The starting design was a 121-residue nanobody, modelled against the strands and adjoining loops of ribosome hibernation promoting factor from Candidatus Marinimicrobia. All structures and binding outcomes here were computed, not measured.

Target sequence: MFTGRHIPGPVDRINPITRTEATMRVEITARHLNVSDKMKQYVQDELNRLTKVFERIIDIHVIIEDAEAGQVKTELIVNVPGKTLTVEEKSRELTKAIDQVVGKMVRQLKKYKDKFKE

Starting nanobody: QVQLVESGGGLVQAGGSLRLSCTASGYTFSILLMAWYRQAPGKERELVAAISNLRSTYYADSVKGRFTISRDNTKNTVSLQMDSLKPEDTAVYYCNANIRRGSDIDVYEFWGQGTQVTVSS

In silico complex, binder last:
């Protein structure tokens, strides 16, 4: 008797469904510059702070754009039920611009949360 | 400057369907979250559905699985397909967009005139 060997590893079909699939959508748009994978991870980590402030965020769009004088302009757009919230900053350091728009957005989300009255 | 114009309301039997449409003019439609609200007599206005500029959607629990929101940025139109309608869906439906910019306290709110939806049975 002769049989061919083709045995897939069933252990490779890991089946834990986790709540991490409920992570909100983040879109990063870079205009006239490249954003490294390291910087994308930094942005994602900073945006996790927003979910602690308001869990009903629909999605987040970050637009990063080269600006004059060696500056980077960062616009943060957060969509919540019934409203679009936007903030922007410029800095020579992208990480500083990101930190500043996140801080501003936290304040905006707290104001919106107070009016929303879940 | 911004105008939202609704259409598609009417009278329908329970279990029926209607499609609402809202056309926007005067503002950059493609960056706005668009929403449908409704208000039944004697009740507060409530959010029904919303669709972001990235086309992510939100639905009130009472309409999930029955209503579908969509947008067409080339026509500046947002639509609400309403299926399996119930008498409790009877309300005036309003198209809406809201934006808050920066730390500016000014809120830009845009509302349509409303369209009546009546579900009988």
């Amino acid at each position: 008797m002769f049989t061919g060997r083709h045995i897939p590893g069933p252990v490779d079909r890991i089946n834990p469904i986790t709540r991490t699939e409920a992570t909100m959508r983040v879109e990063i748009t870079a205009r006239h510059l490249n954003v490294s994978d390291k910087m994308k991870q930094y942005v994602q980590d900073e945006l996790n702070r927003l979910t602690k402030v308001f869990e009903r965020i629909i999605d987040i769009h970050v637009i990063i754009e080269d600006a004059e004088a060696g500056q980077v302009k960062t616009e943060l757009i957060v969509n919540v039920p019934g409203k679009t919230l936007t903030v922007e900053e410029k800095s020579r350091e992208l990480t500083k611009a990101i930190d500043q728009v996140v801080g501003k957005m936290v304040r905006q989300l707290k104001k919106y949360k107070d009016k929303f009255k879940e | 400057q911004v105008q939202l114009v609704e259409s598609g309301g009417g009278l329908v039997q329970a279990g029926g369907s209607l499609r609402l449409s809202c056309t926007a003019s005067g503002y950059t439609f493609s960056i706005l979250l668009m929403a449908w609200y409704r208000q039944a007599p004697g009740k507060e206005r409530e959010l029904v559905a919303a669709i972001s500029n990235l086309r992510s959607t939100y639905y009130a629990d009472s309409v999930k699985g029955r209503f579908t929101i969509s947008r067409d940025n080339t026509k500046n139109t947002v639509s609400l397909q309403m299926d399996s309608l119930k008498p409790e869906d009877t309300a005036v439906y309003y198209c809406n967009a809201n934006i808050r910019r920066g730390s500016d306290i000014d809120v830009y709110e845009f509302w349509g005139q409303g369209t009546q939806v009546t579900v009988s049975s």

Numbering runs sequentially along each chain, without an antibody scheme. The binder's CDR3 paired with a target strand, with backbone hydrogen bonds from N98, R100 and G102 to target T84 and T86. In CDR2, S52 and S56 hydrogen-bonded to target D59, N53 to target N79, and L54 lay across target R25, E27, D59 and H61. Binder L33 in CDR1 and L47 in the framework rested against the target's N79 to G82 stretch. Each round altered the best design so far, the baseline.

With S103E, in round 1, predicted binding held steady. This CDR3 serine had only grazed target Q108, whereas the glutamate lay against target K104 and formed a salt bridge with target R107. The charges were complementary, but exposed ion pairs often barely repay the cost of shedding water. The change was not kept.

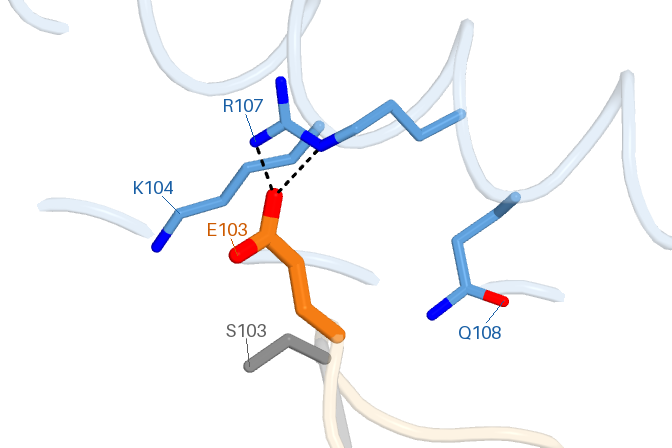
S103E beside target K104, R107 and Q108, with the old side chain gray, the new one orange and target residues blue. Here and below, any dashes link polar atoms that lie close in one sampled model; the description keeps to bonds found in a majority of the models.

Round 2 modelled S56H in CDR2, which appeared to leave binding unaffected. Histidine kept the hydrogen bond to target D59 and added some packing there, while binder L54 lost its backbone hydrogen bond to target R25. Gain and loss may have cancelled, and serine stayed.

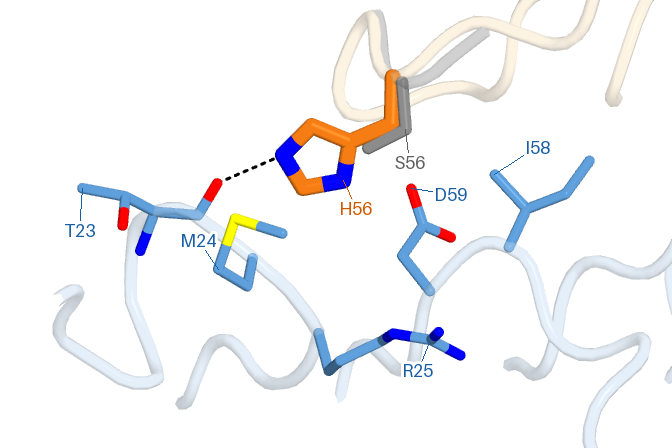
S56H with target R25, I58 and D59.

With N98D and R100L, the round 3 binder was predicted to rank far below the baseline. No reliable pose emerged, so the new contacts could not be read. Both positions belonged to the CDR3 strand pairing, with N98 against target K83 and R100 against target L85 and Q108. An acid near K83 and one less positive charge looked reasonable electrostatically, yet the pair failed and was dropped.

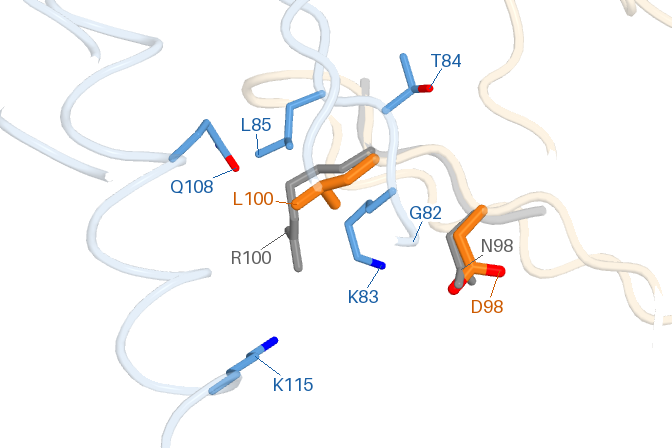
N98D and R100L near target K83, T84, L85 and Q108.

The round 4 binder carried S56K and N98L, and badly underperformed the baseline in predicted binding. Again the model found no convincing placement. Lysine might have suited target D59, but it is much longer than the serine that bonded there, and leucine removed a polar amide beside target K83 and T84. Either could have been responsible, and neither was retained.

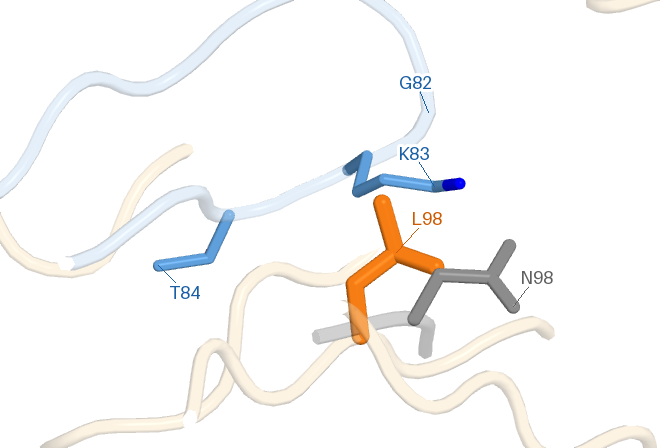
N98L laid onto the earlier pose, beside target G82, K83 and T84.

With S52T and G102I, in round 5, predicted binding improved. Threonine preserved the hydrogen bond to target D59 and the contact with N79, and its extra methyl came with new packing on target I58 and D59. Isoleucine kept the backbone bond to target T86 and, where glycine had offered no side chain, covered target T86, V87, M105 and Q108. Binder R100 also no longer sat close to target K83 and K115, both positive like itself. Added burial with the key hydrogen bonds intact plausibly explained the gain, though the credit could not be divided. Both changes entered the baseline.

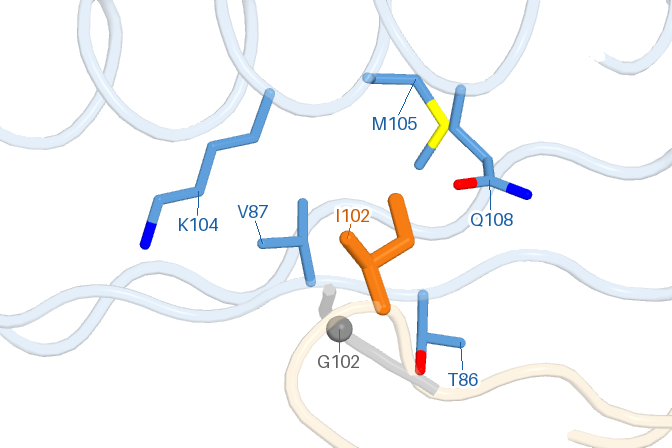
G102I among target T86, V87, K104, M105 and Q108.

Round 6 tested T52H with S56Y, which appeared to impair binding severely. Two small hydroxyl residues, both bonded to target D59, became aromatic rings, and no trustworthy pose remained. Histidine alone had been tolerated at 56, so crowding at 52, or from two rings together, seemed a reasonable guess. The pair was discarded.

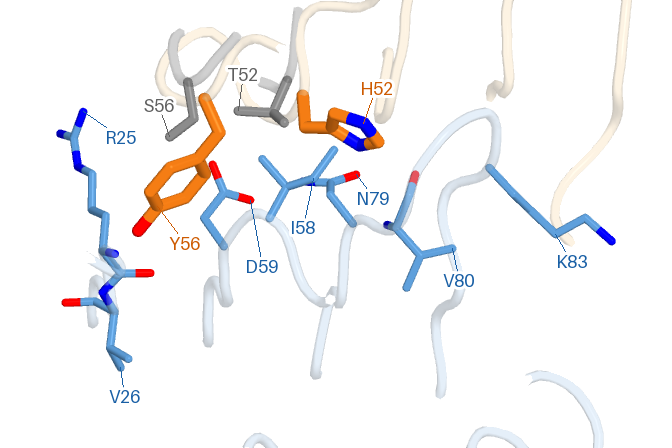
T52H and S56Y laid onto the earlier pose, near target R25, I58, D59 and N79.

With D106E, the round 7 binder likely ranked above the baseline. Neither acid at this CDR3 position made a lasting contact with the target, although the pose shifted. The extra methylene may have influenced the loop's conformation, but the contacts did not explain the gain. E106 was carried forward.

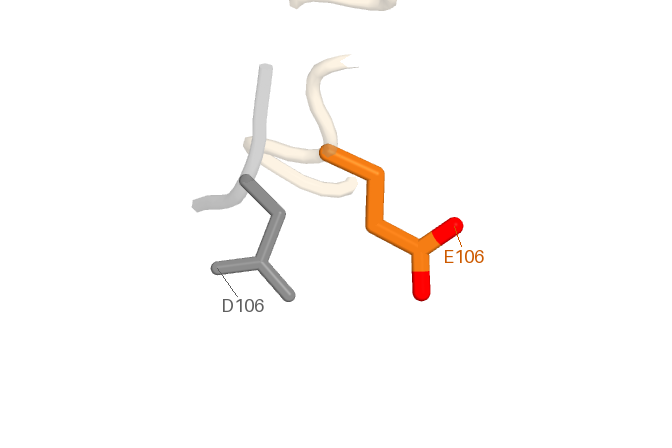
D106E, with the old binder laid onto the new pose and no target residue close enough to draw.

Round 8 combined L33K and S56G, and the binder fell far short of the baseline in predicted binding. Leucine had rested on target N79 and G82, with a backbone bond to T84. Lysine instead bonded to the backbone of target P81 and lay against K83, another positive residue. Glycine gave up the hydrogen bond to target D59. The pose moved, bringing binder Y58 onto target I58, but losing anchors in two loops together may have outweighed that. The baseline stood.

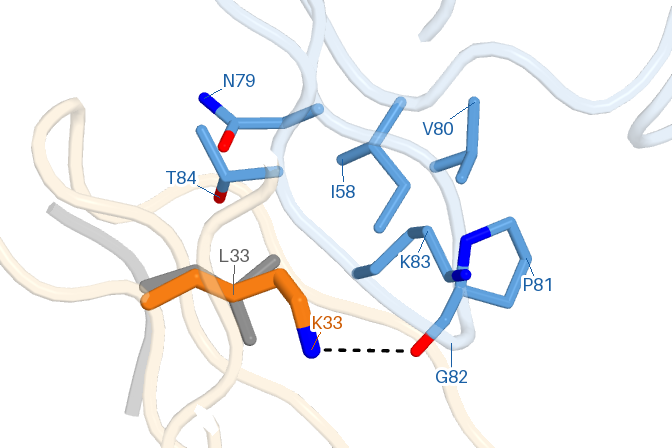
L33K beside target N79, P81, G82, K83 and T84.

With L54P and S103A, in round 9, predicted binding weakened sharply. Proline only brushed target E27 and D59, giving up leucine's broad coverage and its backbone bond to target R25. Alanine could not make the hydrogen bond that S103 by then formed with the backbone of target E88. In the shifted pose, binder R100 gained a salt bridge to target E75, but binder L33 and N53 lost contacts. Proline's short, rigid ring was a plausible culprit, though it was not tested alone. Both changes were rejected.

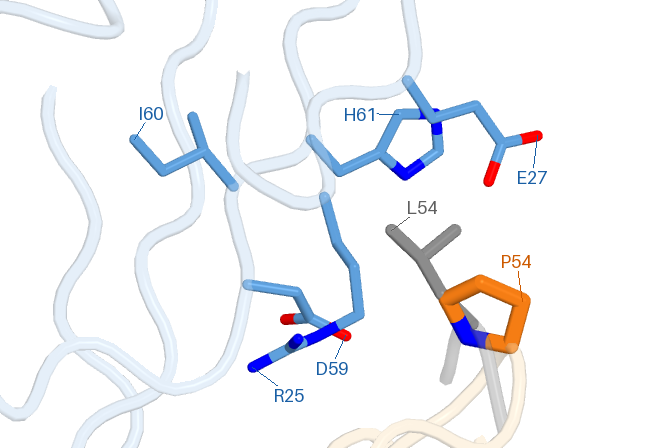
L54P with target R25, E27, D59 and H61.

Modelled in round 10 were L54Y and N98I, which appeared to damage binding greatly. There was no dependable pose to inspect. Tyrosine may have been too bulky for leucine's place across target R25, E27, D59 and H61, while isoleucine put a branched, nonpolar group at the strand pairing with target T84. Neither was adopted.

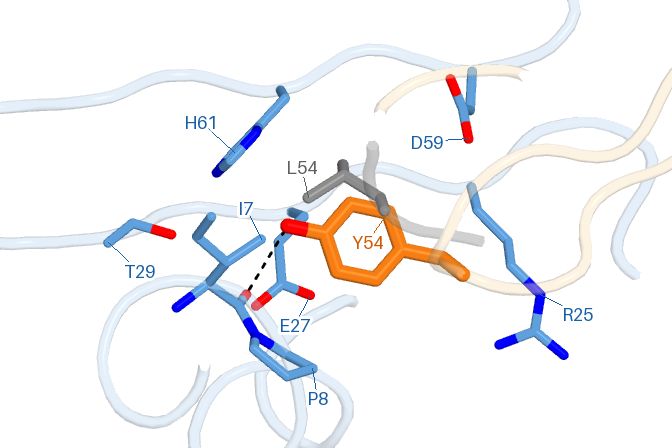
L54Y near target R25, E27, T29, D59 and H61.

With I102V, the round 11 binder likely ranked below the baseline. Valine kept the backbone bond to target T86 and the same packing partners, even adding target K104 as the pose shifted. The contacts therefore gave no clear reason for the loss, and isoleucine remained.

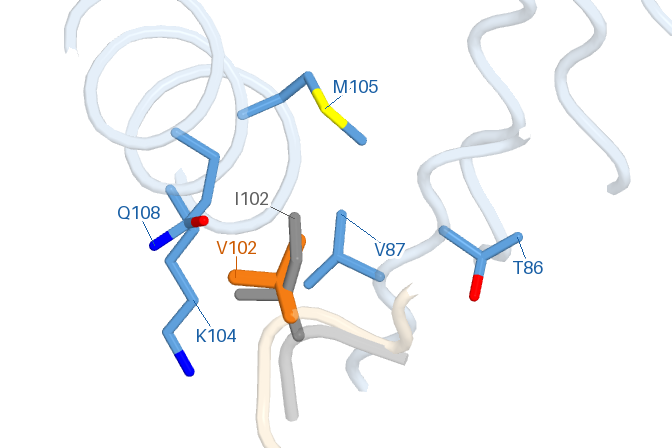
I102V among target T86, V87, K104, M105 and Q108.

The round 12 binder carried L33K and I102G, and roughly matched the baseline in predicted binding. Lysine again reached target P81 and K83, while glycine lost all stable contact. The binder resettled: its S56 and Y58 gained packing on target D59 and I58, and N98 exchanged its backbone pairing with target T84 for packing. Since removing the side chain at 102 was tolerated here while trimming it had not been, its value seemed to depend on the pose. L33K was evidently not ruinous in every setting either. The baseline was unchanged.

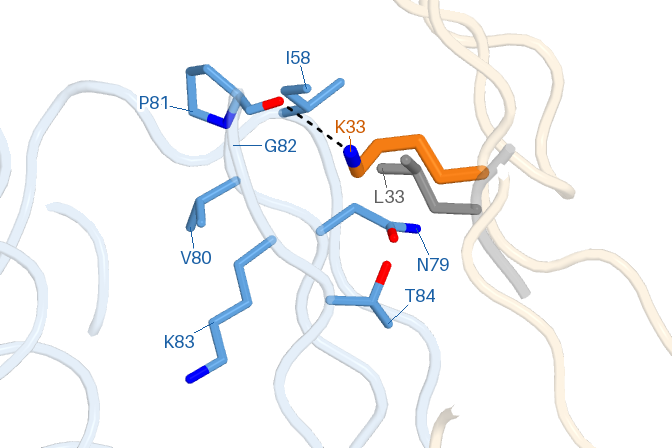
L33K with target N79, P81, G82, K83 and T84.

With R100L alone, in round 13, predicted binding stayed level. Leucine retained the backbone bonds to target T84 and T86 and packed against L85 and Q108. The pose shifted, costing binder Y58 its hydrogen bond to target R56 and binder R101 its salt bridge to target E88. Position 100 seemed to work mainly through its backbone here, which cast suspicion on N98D in round 3, although that baseline differed. Arginine was kept.

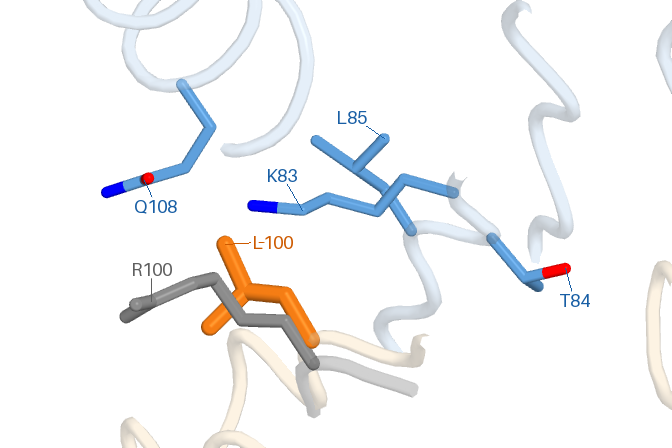
R100L beside target K83, T84, L85 and Q108.

Round 14 modelled L32H in CDR1, which appeared to impair binding. Leucine had scarcely reached target T84, whereas histidine pressed against both I77 and T84. As the pose moved, binder R100 found target E75, but binder L33 lost its hold on target N79 and T84, and N53 its hydrogen bond to target H61. The local gain may have come at its neighbours' expense, and it was not kept.

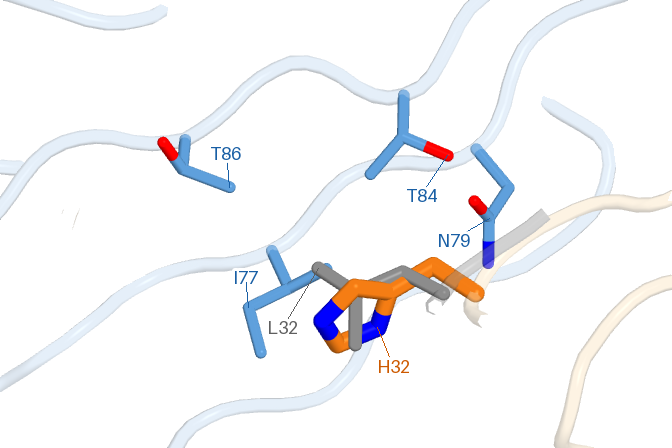
L32H against target I77, N79, T84 and T86.

With Y58N, the round 15 binder was predicted to rank far below the baseline. This CDR2 tyrosine had packed on target P81 and hydrogen-bonded to target R56, whereas asparagine made only glancing contact with target I58 and P81. The backbone bonds from binder L33 and N98 to target T84 also disappeared, as did the R101 salt bridge. Aromatic rings stack well on proline, and this one probably steadied the wider interface. Tyrosine stayed.

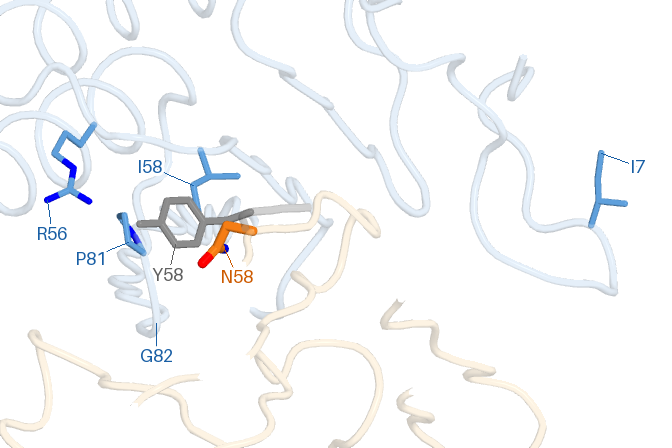
Y58N near target R56, I58, P81 and G82.

The round 16 binder carried S56G and R101G, and outperformed the baseline in predicted binding. Both changes removed interactions: the hydrogen bond to target D59 and the salt bridge to target E88. In the new pose, binder N98 bonded to the backbone of target T84, R100 paired with target E75, and binder I105 packed on target E88, while L33 and N98 shed some older contacts. Glycine's flexibility may have let the loops settle better. However, S56G had also featured in a poor variant, and the E75 bridge in others, so neither clearly explained the gain. Both glycines joined the baseline.

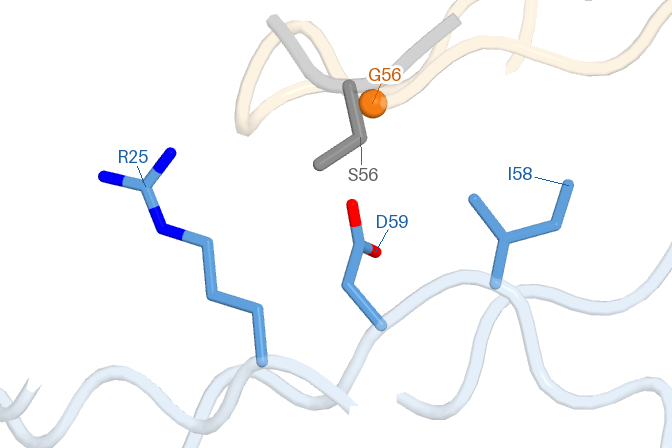
S56G beside target R25, I58 and D59.

With Y58L and N98Y, in round 17, predicted binding collapsed, leaving no credible pose. Leucine removed the ring lying on target I58 and P81, and tyrosine put a large ring where asparagine had fitted against target T84. Either loss could have sufficed, and both changes were dropped.

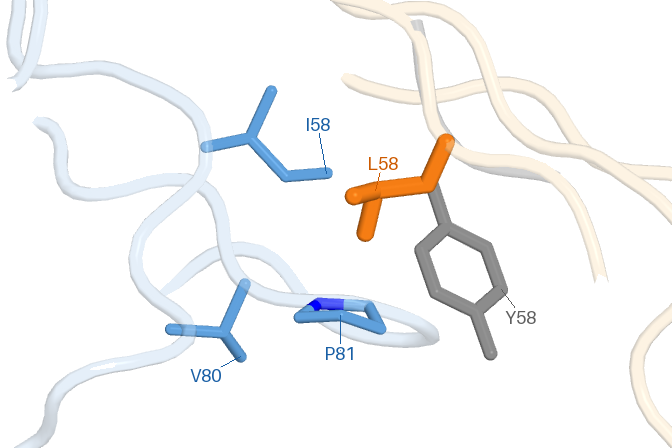
Y58L laid onto the earlier pose, near target I58, V80 and P81.

The best design overall came from round 16 and carried S52T, S56G, R101G, G102I and D106E. It was predicted to bind far better than the start, with a confidently modelled interface.

Final nanobody: QVQLVESGGGLVQAGGSLRLSCTASGYTFSILLMAWYRQAPGKERELVAAITNLRGTYYADSVKGRFTISRDNTKNTVSLQMDSLKPEDTAVYYCNANIRGISDIEVYEFWGQGTQVTVSS

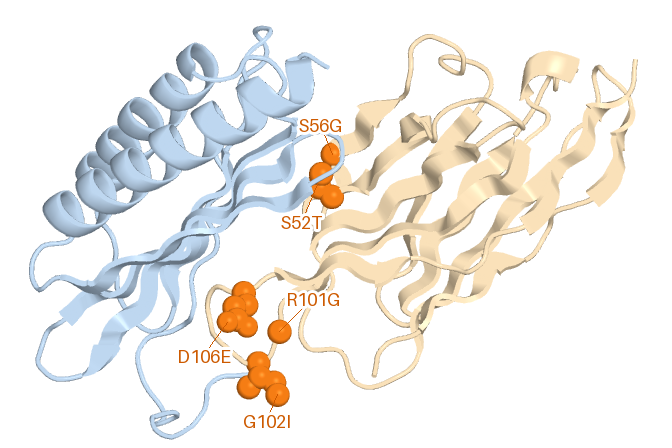
The final complex, with the target pale blue, the binder pale orange and side chains that differ from the start as orange spheres.

For this target, the predictions favored a closely fitted CDR2. That meant a compact hydroxyl residue, T52, at target I58, D59 and N79; an amide, N53, bonding to target H61 and N79; a medium aliphatic side chain, L54, over target E27, D59 and H61; and an aromatic ring, Y58, on target I58 and P81. Binder leucines 32, 33 and 47 completed the cover from target I77 to T84.

In CDR3, the models favored asparagine at 98, against target T84. Every variant replacing it lost its pose, although each carried a second change. The rest of the loop was more adaptable, ending with R100 paired to target E75 and binder I105 and V107 along target T86 and E88. Isoleucine was preferred to valine at 102, though it was no longer among the final contacts, and binder D104 remained near the like-charged target E88.

The predictions argued against losing the ring at 58, histidine at 32 and, less certainly because the changes came in pairs, replacing N98 or placing rings at 52 or 54. They favored a good fit of the loops as a whole over any single added salt bridge.